# Tuning a minibinder against YhjQ

The binder covers a largely helical surface of YhjQ, a cellulose synthase operon protein from Gammaproteobacteria. Neighbouring loops and a short stretch of strand complete the site, which mixes hydrophobic side chains with polar and charged ones.

Target sequence: MKTLAIRALRGGLGATSLLADLALALHQQGERVLLIDLSPDNMLRLHFNVEISLESGWARAQLDAKAWNEPALEVQPGLHLLPYGRVSDAEVAQLESALCADRECWAQRCNLISHAYDWVLFDLPQRLPGHRFGVCATQRADLLIDLAMPDAACHVLLQTRPHPLADLLLVNRFNPASQLQRDLLMIWRRRHGLPRQPQLVHEDEAVQEALAHKSPVGHYAPQSQAASDLRSLAIWCLSQRSEC

The binder has 65 residues and two helices, the first supplying most of the interface.

Starting sequence: GKEIKSEKDQDNYYRDLKALQLWFYNEHQKLSAAFRASKDPKERAELKRQIRELLKQYRIEEAKL

Predicted starting complex, target first:
Amino acid sequence: MKTLAIRALRGGLGATSLLADLALALHQQGERVLLIDLSPDNMLRLHFNVEISLESGWARAQLDAKAWNEPALEVQPGLHLLPYGRVSDAEVAQLESALCADRECWAQRCNLISHAYDWVLFDLPQRLPGHRFGVCATQRADLLIDLAMPDAACHVLLQTRPHPLADLLLVNRFNPASQLQRDLLMIWRRRHGLPRQPQLVHEDEAVQEALAHKSPVGHYAPQSQAASDLRSLAIWCLSQRSEC
Amino acid sequence: GKEIKSEKDQDNYYRDLKALQLWFYNEHQKLSAAFRASKDPKERAELKRQIRELLKQYRIEEAKL
């Protein structure tokens, strides 16, 4: 079993959407996949047409002294989703205090389910409260993906690379007709400390259309450029597995 | 891997990577589908072996890019 997280360099980069789309692409390759929503905004479920009225999730279960994995949803056979759940701001603060006191919690939980899944994908919170680079940094996901857009803000942020170093740079909303974006990509490919060349997701309206239909892009528009790009990302994930 | 010095080298890299990934995707999909459909433990074990060999070959070819 491999754990994976996407670390967005800033807000608004589409990390939750790309994680949902990657999960489907891995599932379509015959992998057993669990998505875990670690964000208090509880938004990952909307990519899988889960009803907004559903309040259950691992955070709700933990607060109610129930089994953390009980609220897991079967989206499709072999593709499961564990929502964050509906909690108040005060309850988020309580949960984060508990998680800081038990940094091994999610590693231990992943060990308990390691026989049931090939992949566990964590959707990380983008902002405080719940800025949980500490949860993933103390446990370190087996694969860490940095997410950028080919713009000046992400160019500046990449000059001060966060720790731990990511295993891949993923560039979202790439327009190959833009000379600025092509130039930025060339600069980023030449940077020291990148373990490999960046992978690309092209700018594609199919991604926003898929979200409006509460579906991953690989299901909504399987022939789209973005769906093809997420299949390529899934192949990179498969290429990182140990030879056993 | 090839040294990337120009915009043409960048374009060639992503073209060649995409072609390799399309080949891997199609082959892996065939083997995965056969594995999911099989109930024979010997056939399942052989298909897992073939998937491991396919992944090993992908890594060799990726490293040449």
């Amino acid at each position: 079993m491999k754990t994976l997280a996407i670390r967005a360099l800033r807000g608004g980069l589409g990390a939750t959407s790309l994680l949902a789309d990657l999960a489907l692409a891995l599932h379509q390759q015959g992998e057993r996949v669990l998505l875990i929503d670690l964000s208090p905004d509880n938004m990952l479920r909307l990519h899988f047409n889960v009803e907004i009225s559903l309040e259950s999730g691992w955070a709700r279960a933990q607060l109610d002294a129930k089994a953390w994995n009980e609220p897991a949803l079967e989206v499709q056979p072999g593709l499961h989703l564990l929502p964050y759940g509906r909690v108040s701001d005060a309850e988020v603060a309580q949960l984060e205090s508990a998680l800081c006191a038990d940094r091994e919690c999610w590693a231990q939980r992943c060990n308990l389910i390691s026989h049931a899944y090939d992949w566990v994908l964590f959707d990380l919170p983008q902002r405080l409260p719940g800025h949980r680079f500490g949860v993933c940094a103390t446990q370190r996901a087996d694969l860490l993906i940095d997410l950028a857009m080919p713009d000046a803000a992400c160019h500046v942020l990449l000059q001060t690379r966060p720790h731990p170093l990511a295993d891949l740079l993923l560039v979202n909303r790439f327009n190959p007709a833009s000379q600025l974006q092509r130039d930025l990509l060339m600069i980023w490919r030449r940077r020291h400390g990148l373990p490999r060349q960046p992978q690309l997701v092209h700018e594609d309206e199919a991604v926003q259309e898929a979200l409006a239909h509460k579906s991953p892009v690989g299901h909504y528009a399987p022939q789209s450029q973005a769906a093809s790009d997420l299949r390529s990302l899934a192949i990179w994930c498969l290429s990182q597995r140990s030879e056993c | 891997g090839k040294e990337i010095k120009s915009e043409k080298d960048q374009d060639n890299y992503y073209r060649d990577l995409k072609a390799l990934q399309l080949w891997f995707y199609n082959e892996h999909q065939k083997l995965s589908a056969a594995f999911r459909a099989s109930k024979d433990p010997k056939e399942r074990a052989e298909l897992k072996r073939q998937i491991r060999e396919l992944l090993k070959q992908y890594r060799i070819e990726e490293a040449k890019l």

Each round makes one mutation in the template, meaning the best design so far. All structures and effects come from computer models and their scoring, with nothing measured in the laboratory.

## 1. What does L22I do?

Result: L22I is predicted to strengthen binding and is carried forward. Leu22, in the binder's first helix, has no stable contact with the target, and Ile22 only grazes target Ser228. Elsewhere, binder Tyr14 gains a hydrogen bond to target Arg189, while binder Ile4 loses contact with target Gln197. The benefit may be indirect.

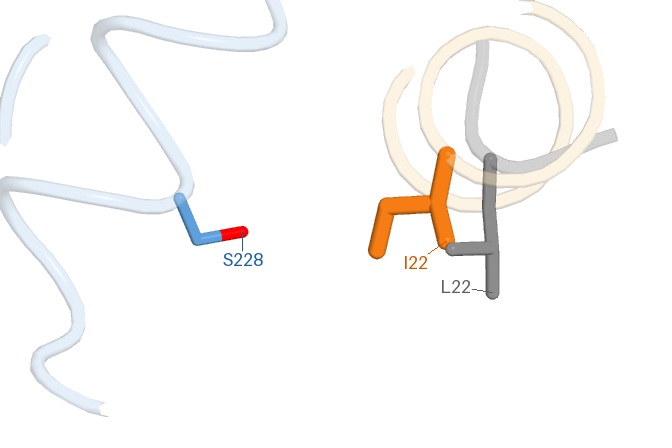
L22I beside target Ser228, with the old side chain in gray, the new one in orange and the target in blue. Each close-up shows one of several predicted models, with close polar atoms joined by dashes; only those that persist from model to model count as bonds in the text.

## 2. How does I4D fare?

Result: I4D ranks far worse, so the template stands. Ile4, in the binder's N-terminal loop, rests against target Met186 and Arg189, whereas aspartate finds no lasting partner. Binder Gln10 also loses packing and hydrogen bonds to the target backbone. A hydrophobic side chain probably helps hold this end of the binder down.

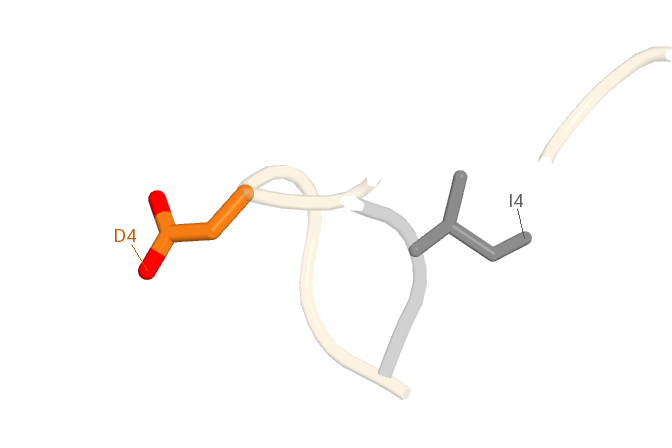
I4D, with the old binder laid onto the new pose and no target residue near enough to draw.

## 3. What follows from K18R?

Result: Predicted affinity decreases with K18R, and lysine stays. At this first-helix position, both side chains form a hydrogen bond with target Ser228 and a salt bridge with target Asp229, but only lysine also packs against the serine. Arginine's broader tip may fit less neatly despite carrying the same charge.

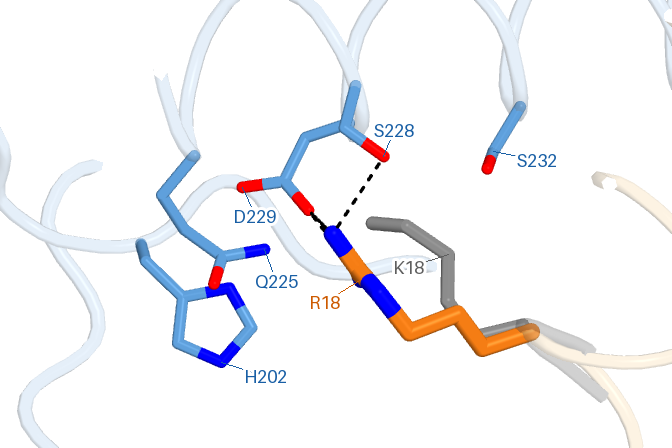
K18R near target Ser228, Asp229 and Ser232.

## 4. How does Y25L compare?

Result: Y25L is predicted to bind much more weakly and is dropped. Leucine keeps the first helix's packing against target Gln29, Arg231 and Ile235, but lacks tyrosine's hydrogen bonds to target Gln28 and the Ala25 backbone. New contacts from binder Phe24 and Leu55 to target Leu238 do not compensate. Leucine is probably too short to span this patch.

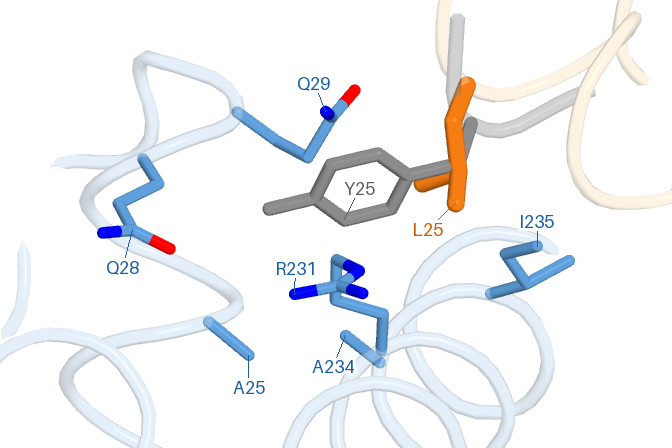
Y25L among target Ala25, Gln28, Gln29, Arg231 and Ile235.

## 5. What happens with Y13Q?

Result: Y13Q is far inferior by the score and is discarded. Tyr13, in the binder's first helix, lies against target Arg189 and Gln197, while glutamine merely brushes target Arg196. Binder Ile4 also loses its packing, and binder Glu7 its hydrogen bond to target Gln179, although new packing appears farther along the binder. The broad ring seems to help seat the N-terminal end.

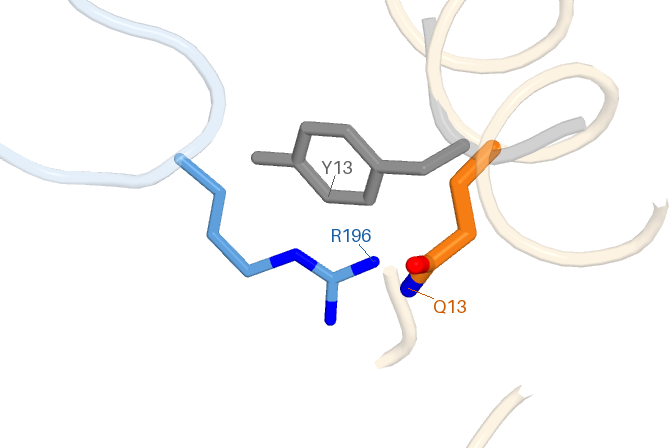
Y13Q near target Arg196, with the old binder laid onto the new pose.

## 6. What is the effect of Y14H?

Result: Y14H ranks far worse, leaving the template unchanged. From the first helix, binder Tyr14 nestles among target Leu185, Arg189, Pro198 and Leu200, forming hydrogen bonds to Arg189 and the Pro198 backbone. The histidine variant cannot be placed reliably, so its contacts are unknown. A smaller, more polar ring plausibly cannot both cover this hydrophobic patch and reach the backbone.

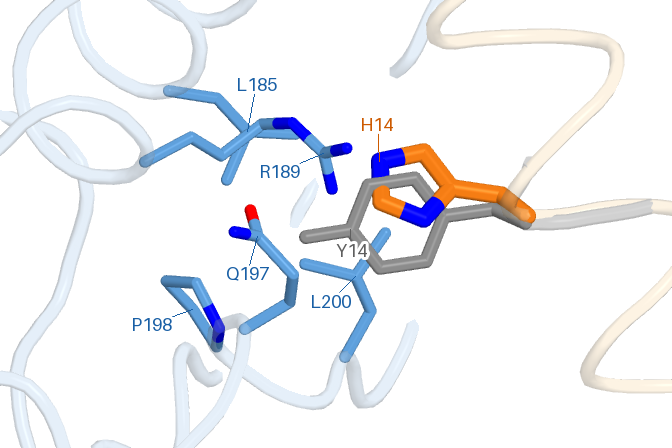
Y14H laid onto the earlier design's pose, with target Leu185, Arg189, Pro198 and Leu200.

## 7. How does Y25W fare?

Result: Y25W is predicted to bind more tightly and becomes the template. Tryptophan gives up tyrosine's side-chain hydrogen bonds to target Ala25 and Gln28 and packs against both instead. It retains the contacts with target Gln29, Arg231 and Ile235, and binder Ile4 regains target Gln197. Taken with Y25L, this suggests that broad aromatic coverage matters more here than the hydroxyl does.

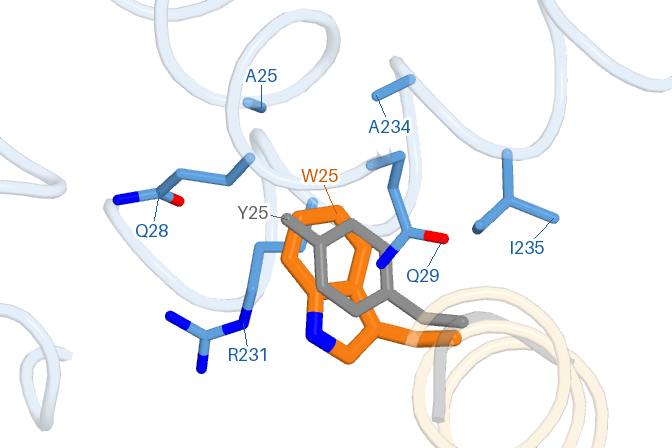
Y25W among target Ala25, Gln28, Gln29, Arg231 and Ile235.

## 8. What does R59W do?

Result: R59W ranks about the same and is not kept. Arg59, in the binder's second helix, forms hydrogen bonds to the backbone of target Ser239 and Arg241 and a salt bridge with target Glu243. Tryptophan instead meets target Gln197 and Trp236, with the binder sitting differently. New packing may offset the lost polar contacts, though the shift clouds the comparison.

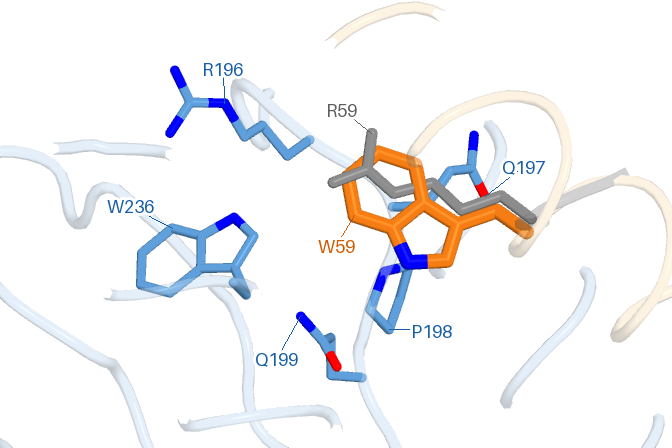
R59W near target Gln197 and Trp236, with the old binder laid onto the new pose.

## 9. What follows from D11W?

Result: D11W is predicted to weaken binding, so aspartate remains. Binder Asp11, early in the first helix, forms a salt bridge with target Arg182. Tryptophan removes that charge pairing and makes no stable contact in return. Binder Glu7, Gln10 and Tyr14 lose interactions too, suggesting that the disturbance spreads along the helix.

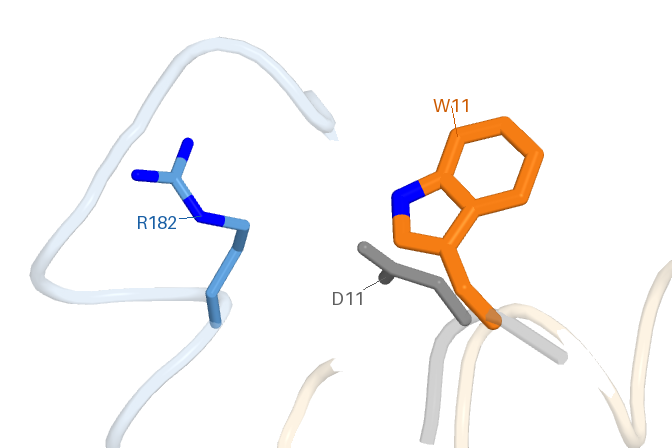
D11W beside target Arg182.

## 10. How does Q10Y compare?

Result: Predicted affinity is essentially unchanged by Q10Y, and the template stands. Gln10, in the binder's first helix, touches target Leu185 and Met186 and forms a hydrogen bond to the latter's backbone. Tyrosine trades that bond for packing against target Arg189, while binder Tyr14 and His28 lose some packing. The gains and losses appear to cancel.

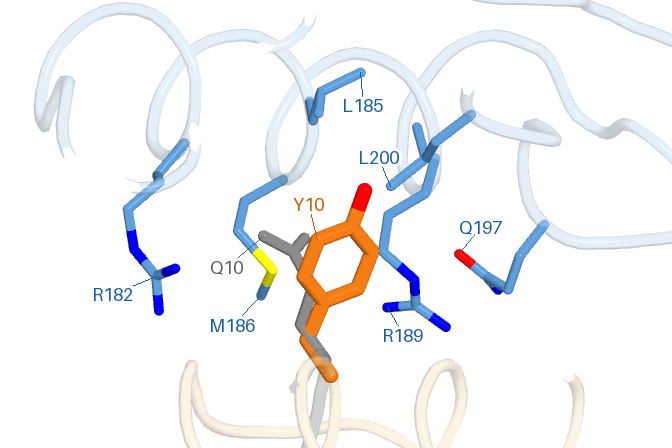
Q10Y near target Leu185, Met186 and Arg189.

## 11. What happens with I4T?

Result: I4T is inferior by the score and is set aside. In this template, the binder's loop residue Ile4 leans on target Arg189 and Gln197, and the smaller, more polar threonine holds neither. Binder Glu7 also loses its links to target Gln179 and Arg182. As with I4D, the loop seems to need a hydrophobic anchor.

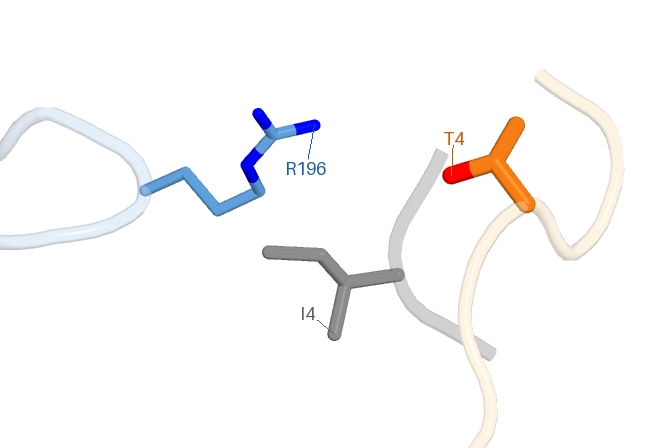
I4T near target Arg196, with the old binder laid onto the new pose.

## 12. What is the effect of H28S?

Result: H28S is roughly level by the score and is not adopted. Binder His28, in the first helix, forms a hydrogen bond to target Gln29 and packs against it and target Leu238. Serine touches target Ile235 instead, in an altered binding arrangement. The histidine looks replaceable, though the rearrangement may mask its contribution.

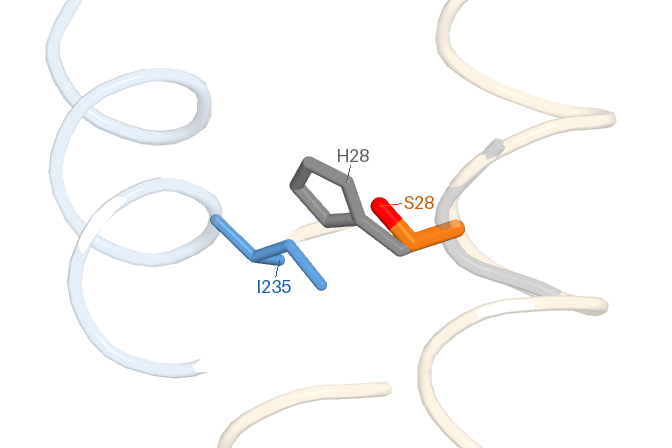
H28S near target Ile235, with the old binder laid onto the new pose.

## 13. How does Q21Y fare?

Result: Q21Y ranks far worse and is dropped. Binder Gln21, midway along the first helix, forms a hydrogen bond to target Ser232 and fits against it and target Ile235. The model gives no dependable placement for the tyrosine variant. A rigid ring may be too bulky where binder and target helices meet.

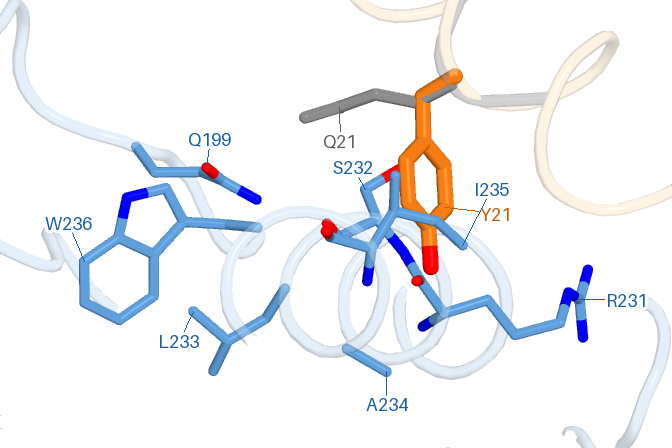
Q21Y laid onto the earlier design's pose, with target Ser232, Ile235 and Trp236.

## 14. What does Q10L do?

Result: Predicted affinity increases with Q10L, which joins the template. Leucine gives up glutamine's hydrogen bond but keeps the packing against target Leu185 and Met186, extending it to target Arg189 and Gln197. Binder Glu7 also gains contact with target Met186, and binder Leu55 with target Ser239. A compact hydrophobic side chain seems to suit this patch, whereas the larger tyrosine may crowd binder Tyr14.

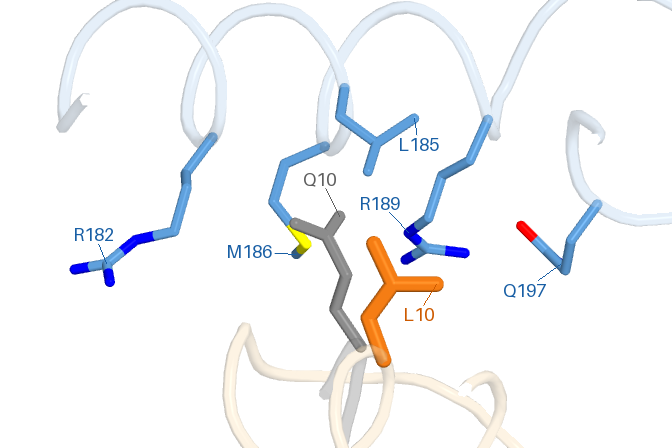
Q10L among target Leu185, Met186, Arg189 and Gln197.

## 15. How does R36H compare?

Result: R36H ranks about level with the template, which keeps arginine. Late in the binder's first helix, both residues touch target Gly30, and histidine adds a hydrogen bond to its backbone. Binder Leu10 and Leu55 lose some packing, which may cancel any benefit.

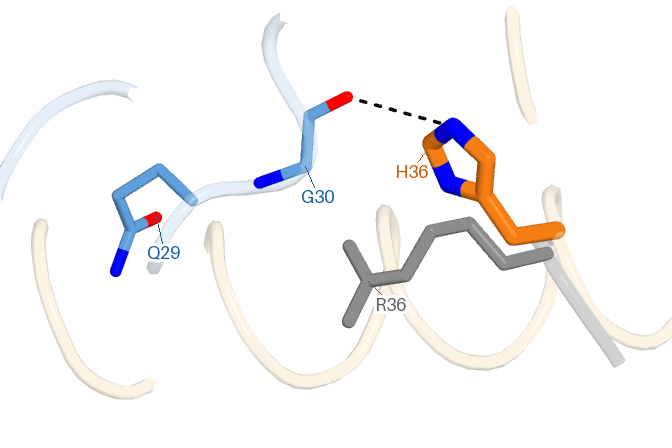
R36H beside target Gln29 and Gly30.

## 16. What follows from Y13T?

Result: Y13T is predicted to bind more weakly, so tyrosine stays. Its ring rests on target Gln197, whereas threonine only skims that residue and target Arg189. Binder Glu7, Leu10 and Leu55 also lose packing. As with glutamine, a smaller polar side chain appears unable to replace the aromatic surface.

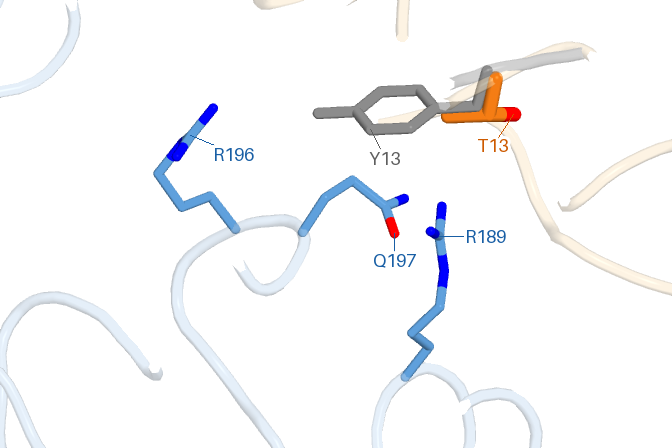
Y13T near target Arg189, Arg196 and Gln197.

## 17. What happens with S6D?

Result: S6D leaves predicted binding about the same and is not carried forward. In the binder's N-terminal loop, serine and aspartate alike scarcely reach target Met186, which probably explains the tolerance. Binder Leu55 loses contact with target Ser239 at no evident cost.

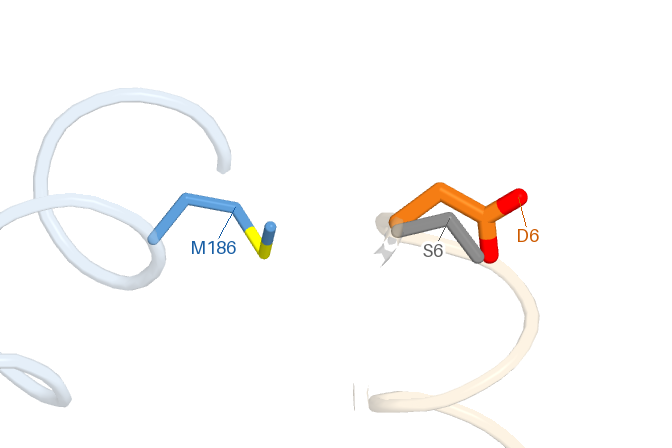
S6D beside target Met186.

## 18. What is the effect of R59H?

Result: R59H is comparable by the score, and the template is retained. Binder Arg59 forms hydrogen bonds to the backbone of target Ser239 and Arg241. Histidine keeps only the Ser239 bond but also packs against that residue. Binder Arg52 gains contact with target Glu243, while binder Leu10 loses target Gln197. Together with R59W, this suggests a permissive position.

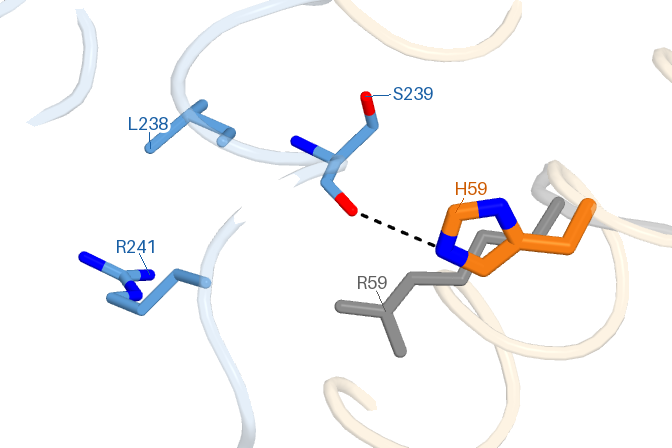
R59H near target Leu238, Ser239 and Arg241.

## Which design ranks best overall?

The design from round 14, carrying Q10L, L22I and Y25W, ranks far better than the start, and its interface is predicted with confidence.

Final sequence: GKEIKSEKDLDNYYRDLKALQIWFWNEHQKLSAAFRASKDPKERAELKRQIRELLKQYRIEEAKL

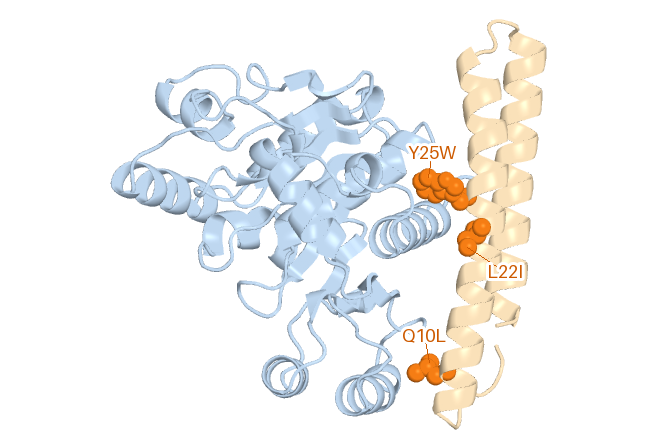
The final complex, with the target in pale blue, the binder in pale orange and the side chains changed by Q10L, L22I and Y25W as orange spheres.

## What does this target want from a binder?

The predictions favor a first helix that covers two patches. Around target Leu185, Met186, Arg189 and Gln197 to Leu200, they favor hydrophobic Ile4 and Leu10 on the binder, with the aromatic rings of Tyr13 and Tyr14. Across target Ala25, Gln28, Gln29, Arg231 and Ile235, they favor a large aromatic at binder position 25, tryptophan being the best tried.

The preferred polar pairings are binder Asp11 with target Arg182, binder Lys18 with target Asp229, and binder Gln21 with target Ser232. Isoleucine is preferred to leucine at binder position 22, for reasons the contacts leave unclear.

On the binder, the predictions argue against small polar residues at positions 4 and 13, smaller side chains at 14 and 25, bulky rings at 11 and 21, and arginine at 18. Positions 6, 28, 36 and 59 tolerate the mutations tried, with no predicted gain.